Engineer: The target is a Desulfobacter VapC family toxin from a type II toxin-antitoxin system: MIFLDTCALLYYAFERKQLSFTATRKIEENDGFLISSISIWEIGIKIKKGKLNIPISLQEFISKLHQVHHFYILSIDEKIWMDSLNLVWDHRDPADRVIVASAGANHMELLTSDRIILDFYFKAVW

The starting antibody Fv is: VH: EVKLEESGGGLVQPGGSMKLSCAASGFTFNLVDMDWVRQSPEKGLEWVAEIENKKNNYAIHYAESVKGRFTVSRDDSKSSVYLQMNSLRAEDTGIYYCSGMSGFYWGQGTLVTVSA VL: QVVLTQSPGIMSASPGEKVTITCSASSSISYVYWFQQKPGTSPKLWIYSTSWLASGVPARFRGSGSGTSYSLTISRMEAEDAATYYCQQASSYPLTFGGGTKLEIK

Co-folded model of the target and the binder:
């Protein structure tokens, strides 16, 4: 099982050419994937702001994710919110903090191209 | 509704030049990689060129068969992509498609005929 | 450059038959796209990222494969499925297409 941040999820779904060699290998070596439900919100808000283009509706994308074998969308409970707030990390992006807290709570590798996350989370890979 | 509309095709002599245009609407153009793909009865579908979006610094790639002769460019303010074709050869004859978002978007194509 | 070899080049199928079209790569790739094209029309994305059906594609279609071997399967052929199908790789530049498989209805 491997955790995906929002950008890695979008590359996996629509732009696999953007995956690094290591990221491609990690996807092939894992039989299942997790994302935080905050990634859905992040995608939705970026589309509304004109900062992200995807070729299908967000509703259709979520429907297709549910069809992927061993693909899980994790809820955010109060523990994960508190963990995200308590990260000793000066990075303020709420989505990134929740994603890192969620990956950490599950002791998982996190697939991310974001250098800020790669520098902070010791199980982040790209 | 996504629309891609190619223009600029026609008849040209070998060694000649031609510029194709593709006008886009219905999506946020500067976030999308754009490709040219051509089709002939002899070769089927053949990828020609790609120009990546602004985030990837507009990186450009060409098929070996067109390197040095064709130039792809884009103008995000006009939501348009272009293909300048020089030193045209008979084997360049075909329908030229504008394609976007890794093949999610296609235009209707414009015919280019290279014949004496 | 990665060469994609489609097989067969041309085939016919009766309504209700299972159809399998293959796409072989000259070296290992990570995924393929499949395009459907009918005469006089542009190609349409049919299957992306090996196995994800494009919007509006009937559930009788399936994409699968890994490494050097990929396939498009129709569980039960219908007359509207008669078309030419192309696979494409975008794992490495230059991007390449297969030669196409013309699928006809008997």
């Amino acid at each position: 099982m491997i955790f995906l941040d929002t950008c890695a999820l979008l590359y996996y779904a629509f732009e696999r050419k953007q995956l690094s060699f290591t990221a491609t290998r990690k996807i092939e070596e894992n039989d299942g994937f997790l994302i935080s439900s905050i990634s859905i919100w992040e995608i939705g808000i970026k589309i509304k702001k004109g900062k992200l283009n995807i070729p299908i509706s967000l509703q259709e994308f979520i429907s297709k994710l549910h069809q992927v074998h061993h693909f899980y969308i994790l809820s955010i409970d109060e523990k994960i919110w508190m963990d995200s707030l308590n990260l000793v990390w000066d990075h303020r992006d709420p989505a990134d903090r929740v994603i890192v807290a969620s990956a950490g709570a599950n002791h998982m590798e996190l697939l991310t191209s974001d250098r800020i996350i790669l520098d902070f989370y010791f199980k982040a890979v790209w | 509704e996504v629309k891609l509309e190619e223009s600029g095709g026609g008849l040209v002599q070998p060694g000649g030049s031609m510029k194709l245009s593709c006008a886009a609407s219905g999506f946020t153009f500067n976030l999308v990689d754009m490709d040219w793909v051509r089709q002939s009865p002899e070769k089927g579908l053949e990828w020609v060129a790609e120009i990546e979006n602004k985030k990837n610094n507009y990186a450009i790639h060409y098929a070996e068969s067109v390197k040095g002769r064709f130039t792809v460019s884009r103008d995000d303010s006009k939501s348009s992509v272009y293909l300048q074709m020089n030193s045209l050869r008979a084997e360049d004859t075909g329908i030229y498609y504008c394609s976007g978002m890794s093949g999610f978007y296609w235009g209707q194509g414009t015919l280019v005929t290279v014949s004496a | 450059q990665v060469v994609l070899t489609q097989s067969p080049g041309i085939m016919s199928a009766s309504p209700g038959e299972k159809v399998t079209i293959t796409c072989s790569a000259s070296s290992s790739i990570s995924y393929v796209y499949w395009f459907q094209q009918k005469p006089g029309t542009s190609p349409k994305l049919w299957i992306y990222s090996t196995s994800w059906l494009a919007s509006g594609v009937p559930a009788r279609f399936r994409g699968s494969g890994s490494g050097t071997s990929y396939s498009l399967t129709i569980s039960r052929m219908e007359a509207e499925d008669a078309a030419t199908y192309y696979c494409q790789q975008a794992s490495s530049y230059p991007l390449t297409f297969g030669g196409g498989t013309k699928l006809e209805i008997k």

Where does it sit?

Analyst: Over target residues A13 to K17, the K51 to P55 loop, and the helical face bearing E60 and K64. Numbering is sequential along each chain, not an antibody scheme. Every structure and effect here is predicted, with no binding measurements behind it.

Engineer: Judge the light Y33->L variant: does binding drop?

Analyst: No, it is predicted to hold steady. This CDR-L1 tyrosine hydrogen-bonds to the backbone of target F14. Leucine makes no lasting contact, and light S49 leaves target R16, so both interactions seem dispensable.

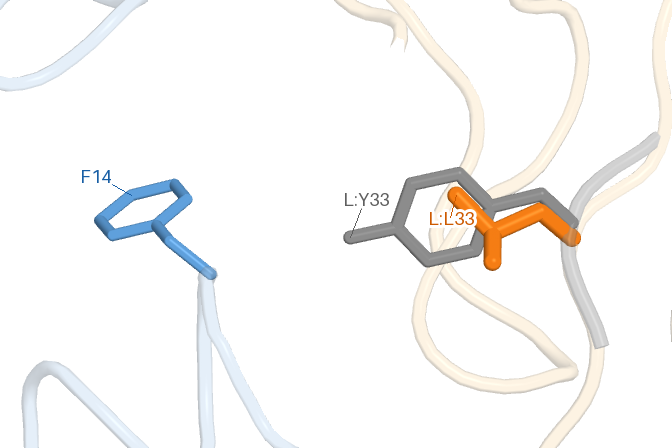
Light Y33->L beside target F14, with the old side chain gray, the new one orange and the target blue. Only one of the repeated predictions is pictured each time, with dashes for its possible hydrogen bonds; only those that persist from model to model count as bonds in the text.

Engineer: Estimate whether light S30->T improves, impairs or maintains binding.

Analyst: The prediction is that it maintains it. In CDR-L1, serine grazes target R16, T24 and E28. Threonine, with its extra methyl, rests against T24, for no clear gain.

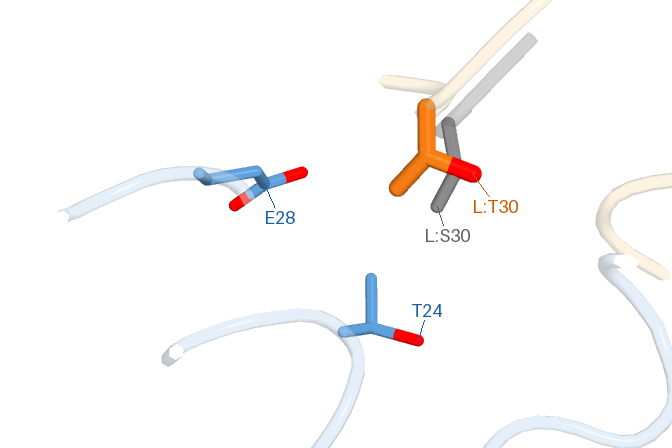
Light S30->T with target T24 and E28.

Engineer: Does heavy S102->W improve complementarity?

Analyst: No, predicted binding worsens. The CDR-H3 serine only brushes target F14 and K17. Tryptophan meets F14 and hydrogen-bonds to E15, while heavy M101 gains target I54. But heavy D33 and light Y31 lose their bonds to target K17, and heavy Y105 leaves target P55. The bulk probably unsettles its neighbors.

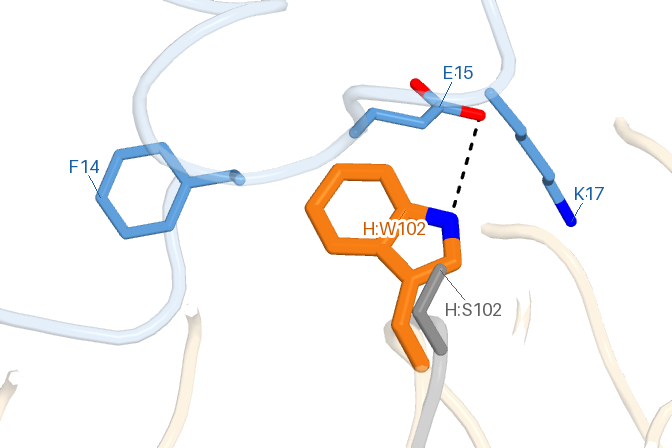
Heavy S102->W with target F14, E15 and K17.

Engineer: Is light Y93->D something I'd regret ordering?

Analyst: No, it improves predicted binding and becomes the template. The CDR-L3 tyrosine hardly reaches target K17, and aspartate has no stable contact, so contacts don't explain the gain. A negative charge near that lysine may help at a distance.

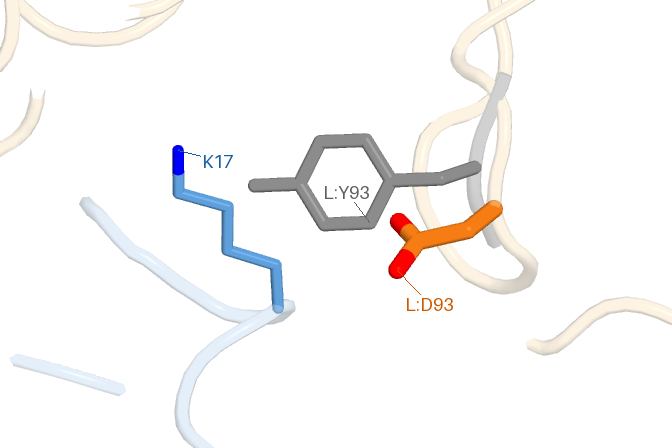
Light Y93->D near target K17.

Engineer: Judge light Y31->F on that template: does binding drop?

Analyst: No, it climbs in the prediction, and the substitution stays. The CDR-L1 tyrosine lies against target R16 and hydrogen-bonds to the K17 backbone. Phenylalanine gives up that bond and lies against both residues, perhaps suiting the nonpolar stems of their side chains.

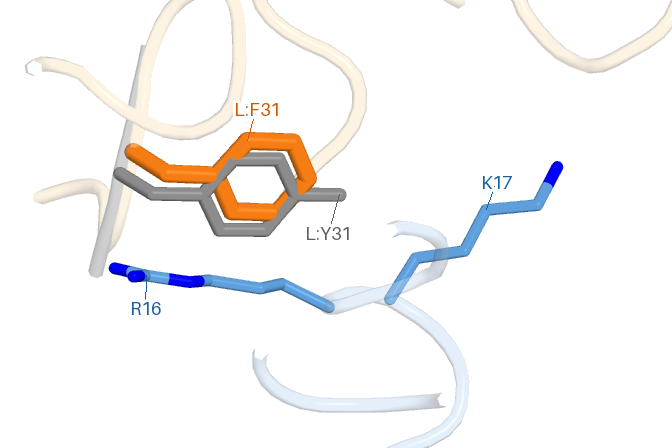
Light Y31->F with target R16 and K17.

Engineer: What is your estimate for heavy L31->T?

Analyst: It likely maintains binding, by the model, so the template stands. Leucine in CDR-H1 covers target K51, L52 and N53. Threonine keeps only K51, but heavy T28 picks up target G50, which may compensate.

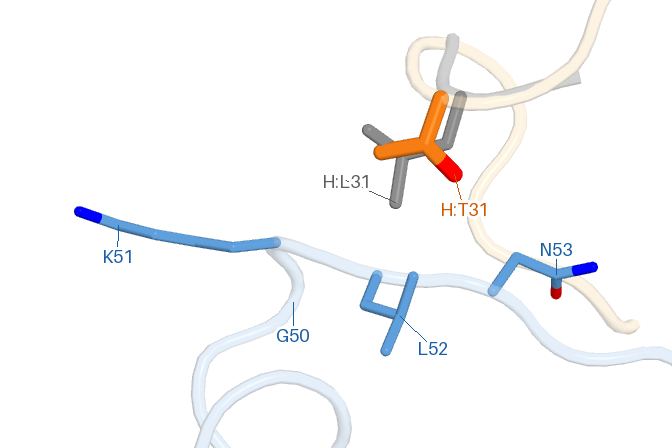
Heavy L31->T with target G50, K51, L52 and N53.

Engineer: Does heavy E50->Y make a better fit?

Analyst: No, computed binding worsens. The CDR-H2 glutamate forms a salt bridge with target K17, whereas tyrosine merely leans on it. Heavy T28 also loses its backbone hydrogen bond to target N53, and light W52 loses target Y12. A neutral ring seems a poor replacement for the charge pair.

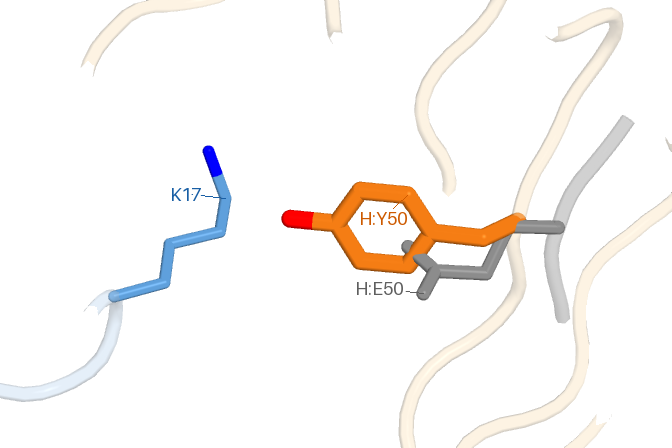
Heavy E50->Y with target K17.

Engineer: Would I regret ordering light S55->R?

Analyst: Probably; predicted binding gets far worse. The CDR-L2 serine hydrogen-bonds to target E60, and arginine makes that a salt bridge. Light S30 gains a backbone bond to target R16, but light F31, S49 and W52 lose target K17, R16 and Y12, respectively. Fitting the longer side chain may shift the light chain.

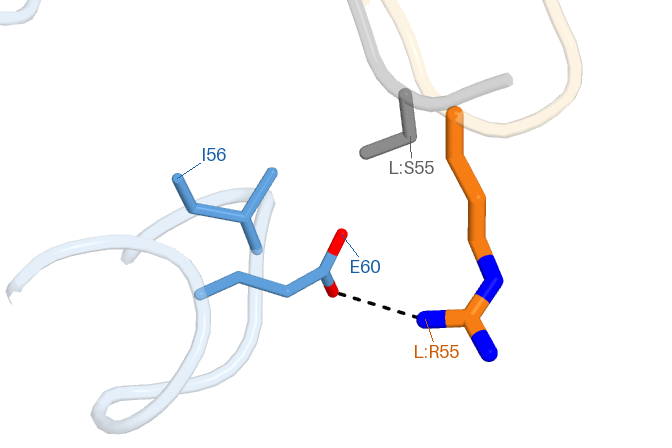
Light S55->R with target I56 and E60.

Engineer: Judge light W52->T: does binding drop?

Analyst: Yes, it is predicted to drop sharply. This CDR-L2 tryptophan nestles among target Y12, A13, F61, K64 and V68. With threonine, the antibody cannot be placed reliably, presumably because so small a residue leaves this largely hydrophobic patch uncovered.

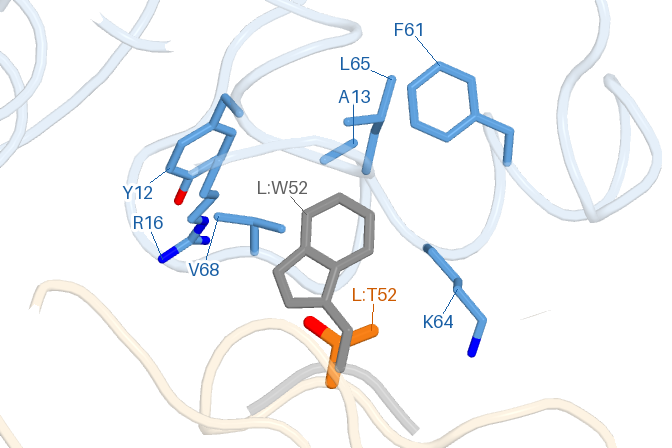
Light W52->T, laid onto the template's pose, with target Y12, A13, F61, K64 and V68.

Engineer: Estimate the effect of light Y48->N.

Analyst: It likely impairs binding severely, going by the prediction. This framework tyrosine sits against target F14. The asparagine design has no trustworthy placement, suggesting that the aromatic contact helps seat the antibody.

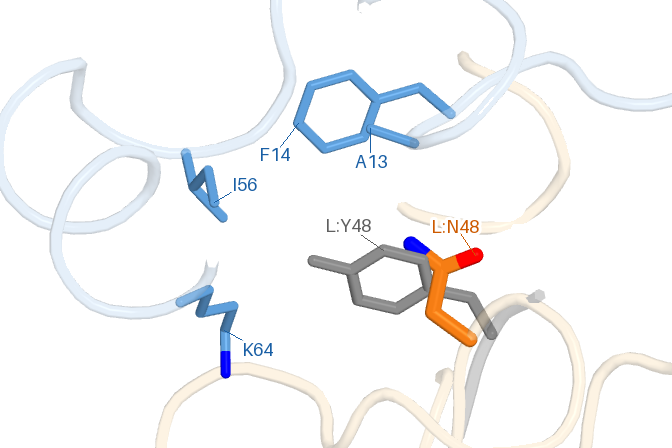
Light Y48->N, laid onto the template's pose, with target A13, F14, I56 and K64.

Engineer: Does light S55->H improve complementarity?

Analyst: No, modelled binding is much worse. Histidine keeps serine's hydrogen bond to target E60 and also presses against it, so the contacts show no obvious cause. Together with arginine, it suggests little room for a larger residue.

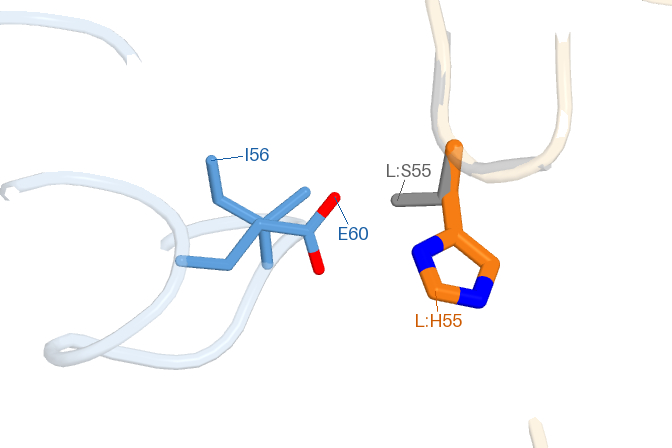
Light S55->H with target I56 and E60.

Engineer: Is light Y48->D an order I'd regret?

Analyst: Probably; expected binding falls steeply. As with asparagine, the ring against target F14 is gone and the model finds no convincing arrangement. Neutral or charged, a short polar group seems unable to replace it.

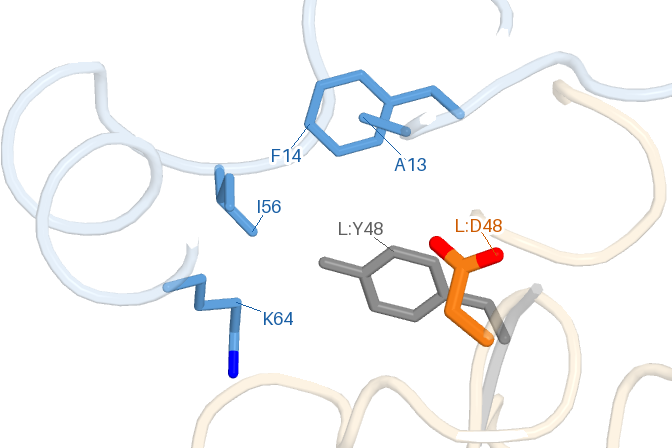
Light Y48->D, laid onto the template's pose, with target A13, F14, I56 and K64.

Engineer: Judge heavy M101->T: does binding drop?

Analyst: Yes, the predicted drop is large. Methionine in CDR-H3 reaches target I54 and P55, while threonine only skims P55. Heavy T28 loses target N53, and light F31 and S49 lose target K17 and R16, though light S30 gains a backbone bond to R16. The long nonpolar side chain may steady the whole interface.

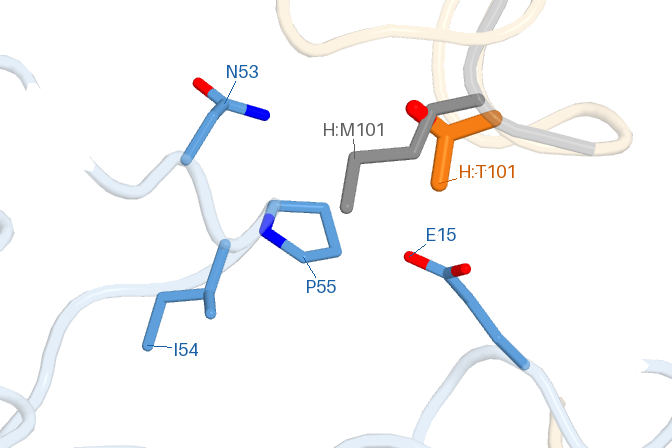
Heavy M101->T with target I54 and P55.

Engineer: How do you estimate light F31->W?

Analyst: It likely impairs binding, on the computed result. Tryptophan touches target R16 and K17 as phenylalanine does, and light S30 even gains a hydrogen bond to target E28. Contacts leave the loss unexplained, but the smaller, wholly nonpolar ring may fit better.

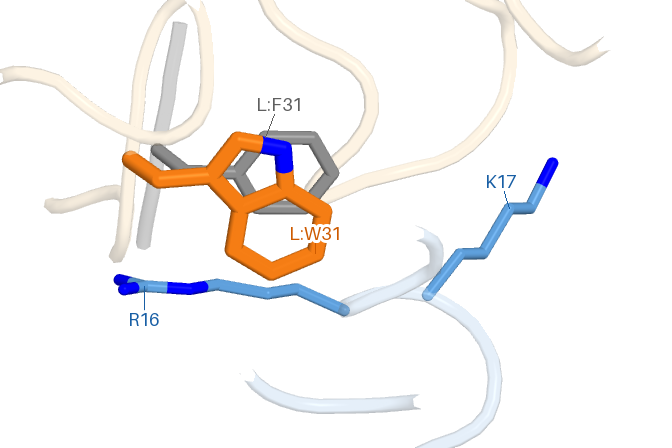
Light F31->W with target R16 and K17.

Engineer: Does light W52->F improve the fit?

Analyst: No, predicted binding is about unchanged, and the template keeps tryptophan. Phenylalanine holds target Y12, K64 and V68 while losing A13 and F61. Set beside threonine, this suggests that an aromatic ring matters more than full coverage.

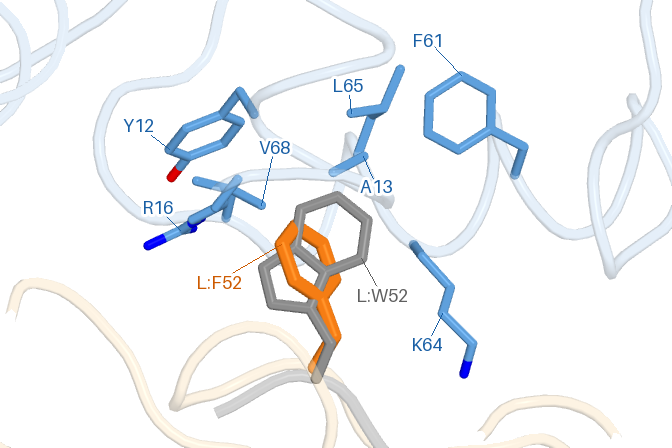
Light W52->F with target Y12, A13, F61, K64 and V68.

Engineer: Would I regret heavy F104->V?

Analyst: Probably; binding is predicted to be far worse. The CDR-H3 phenylalanine rests on target P55, and with valine the docking becomes uncertain. Aromatic rings stack well against proline, and valine, though hydrophobic, may be too short.

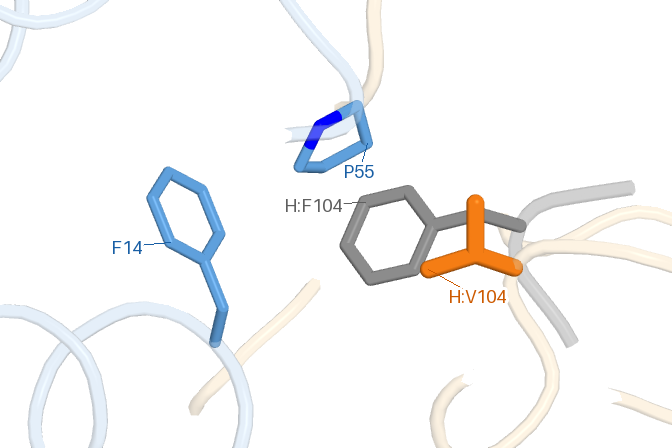
Heavy F104->V, laid onto the template's pose, with target F14 and P55.

Engineer: Judge light A90->Q: does binding drop?

Analyst: No, predicted binding climbs, and this becomes the template. Alanine in CDR-L3 scarcely meets target K17. The longer glutamine lies against it, plausibly filling spare space.

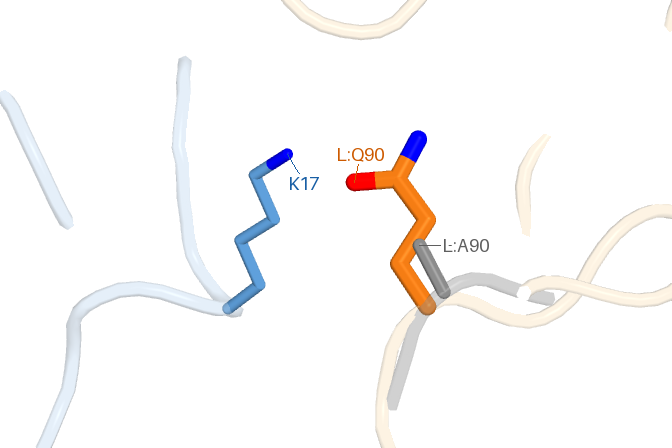
Light A90->Q with target K17.

Engineer: Which design is best overall?

Analyst: The one with light Y31->F/A90->Q/Y93->D, which has a confidently modelled interface and far better predicted binding than the start. Its sequence is: VH: EVKLEESGGGLVQPGGSMKLSCAASGFTFNLVDMDWVRQSPEKGLEWVAEIENKKNNYAIHYAESVKGRFTVSRDDSKSSVYLQMNSLRAEDTGIYYCSGMSGFYWGQGTLVTVSA VL: QVVLTQSPGIMSASPGEKVTITCSASSSISFVYWFQQKPGTSPKLWIYSTSWLASGVPARFRGSGSGTSYSLTISRMEAEDAATYYCQQQSSDPLTFGGGTKLEIK

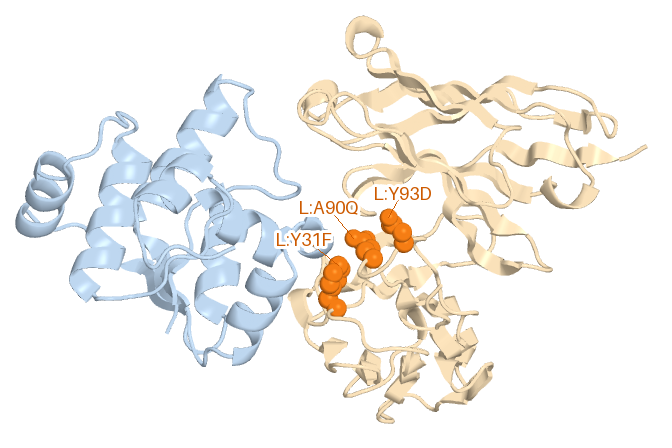
The final complex, with the target pale blue, the binder pale orange and the substituted side chains as orange spheres.

Engineer: What does this target want from a binder?

Analyst: The predictions favor aromatic and hydrophobic anchors: light Y48 against target F14, tryptophan or phenylalanine at light 52 against target Y12, K64 and V68, and heavy M101 and F104 around target P55. Near target K17, where all the gains arise, they favor the heavy E50 salt bridge, phenylalanine at light 31, glutamine at light 90 and aspartate at light 93. Light 30, light 33 and heavy 31 tolerate the substitutions tried.

They argue against swapping the anchors for short side chains, trading the heavy E50 charge for a ring, enlarging light S55, or putting tryptophan at heavy 102 or light 31, even where the change adds a hydrogen bond or salt bridge.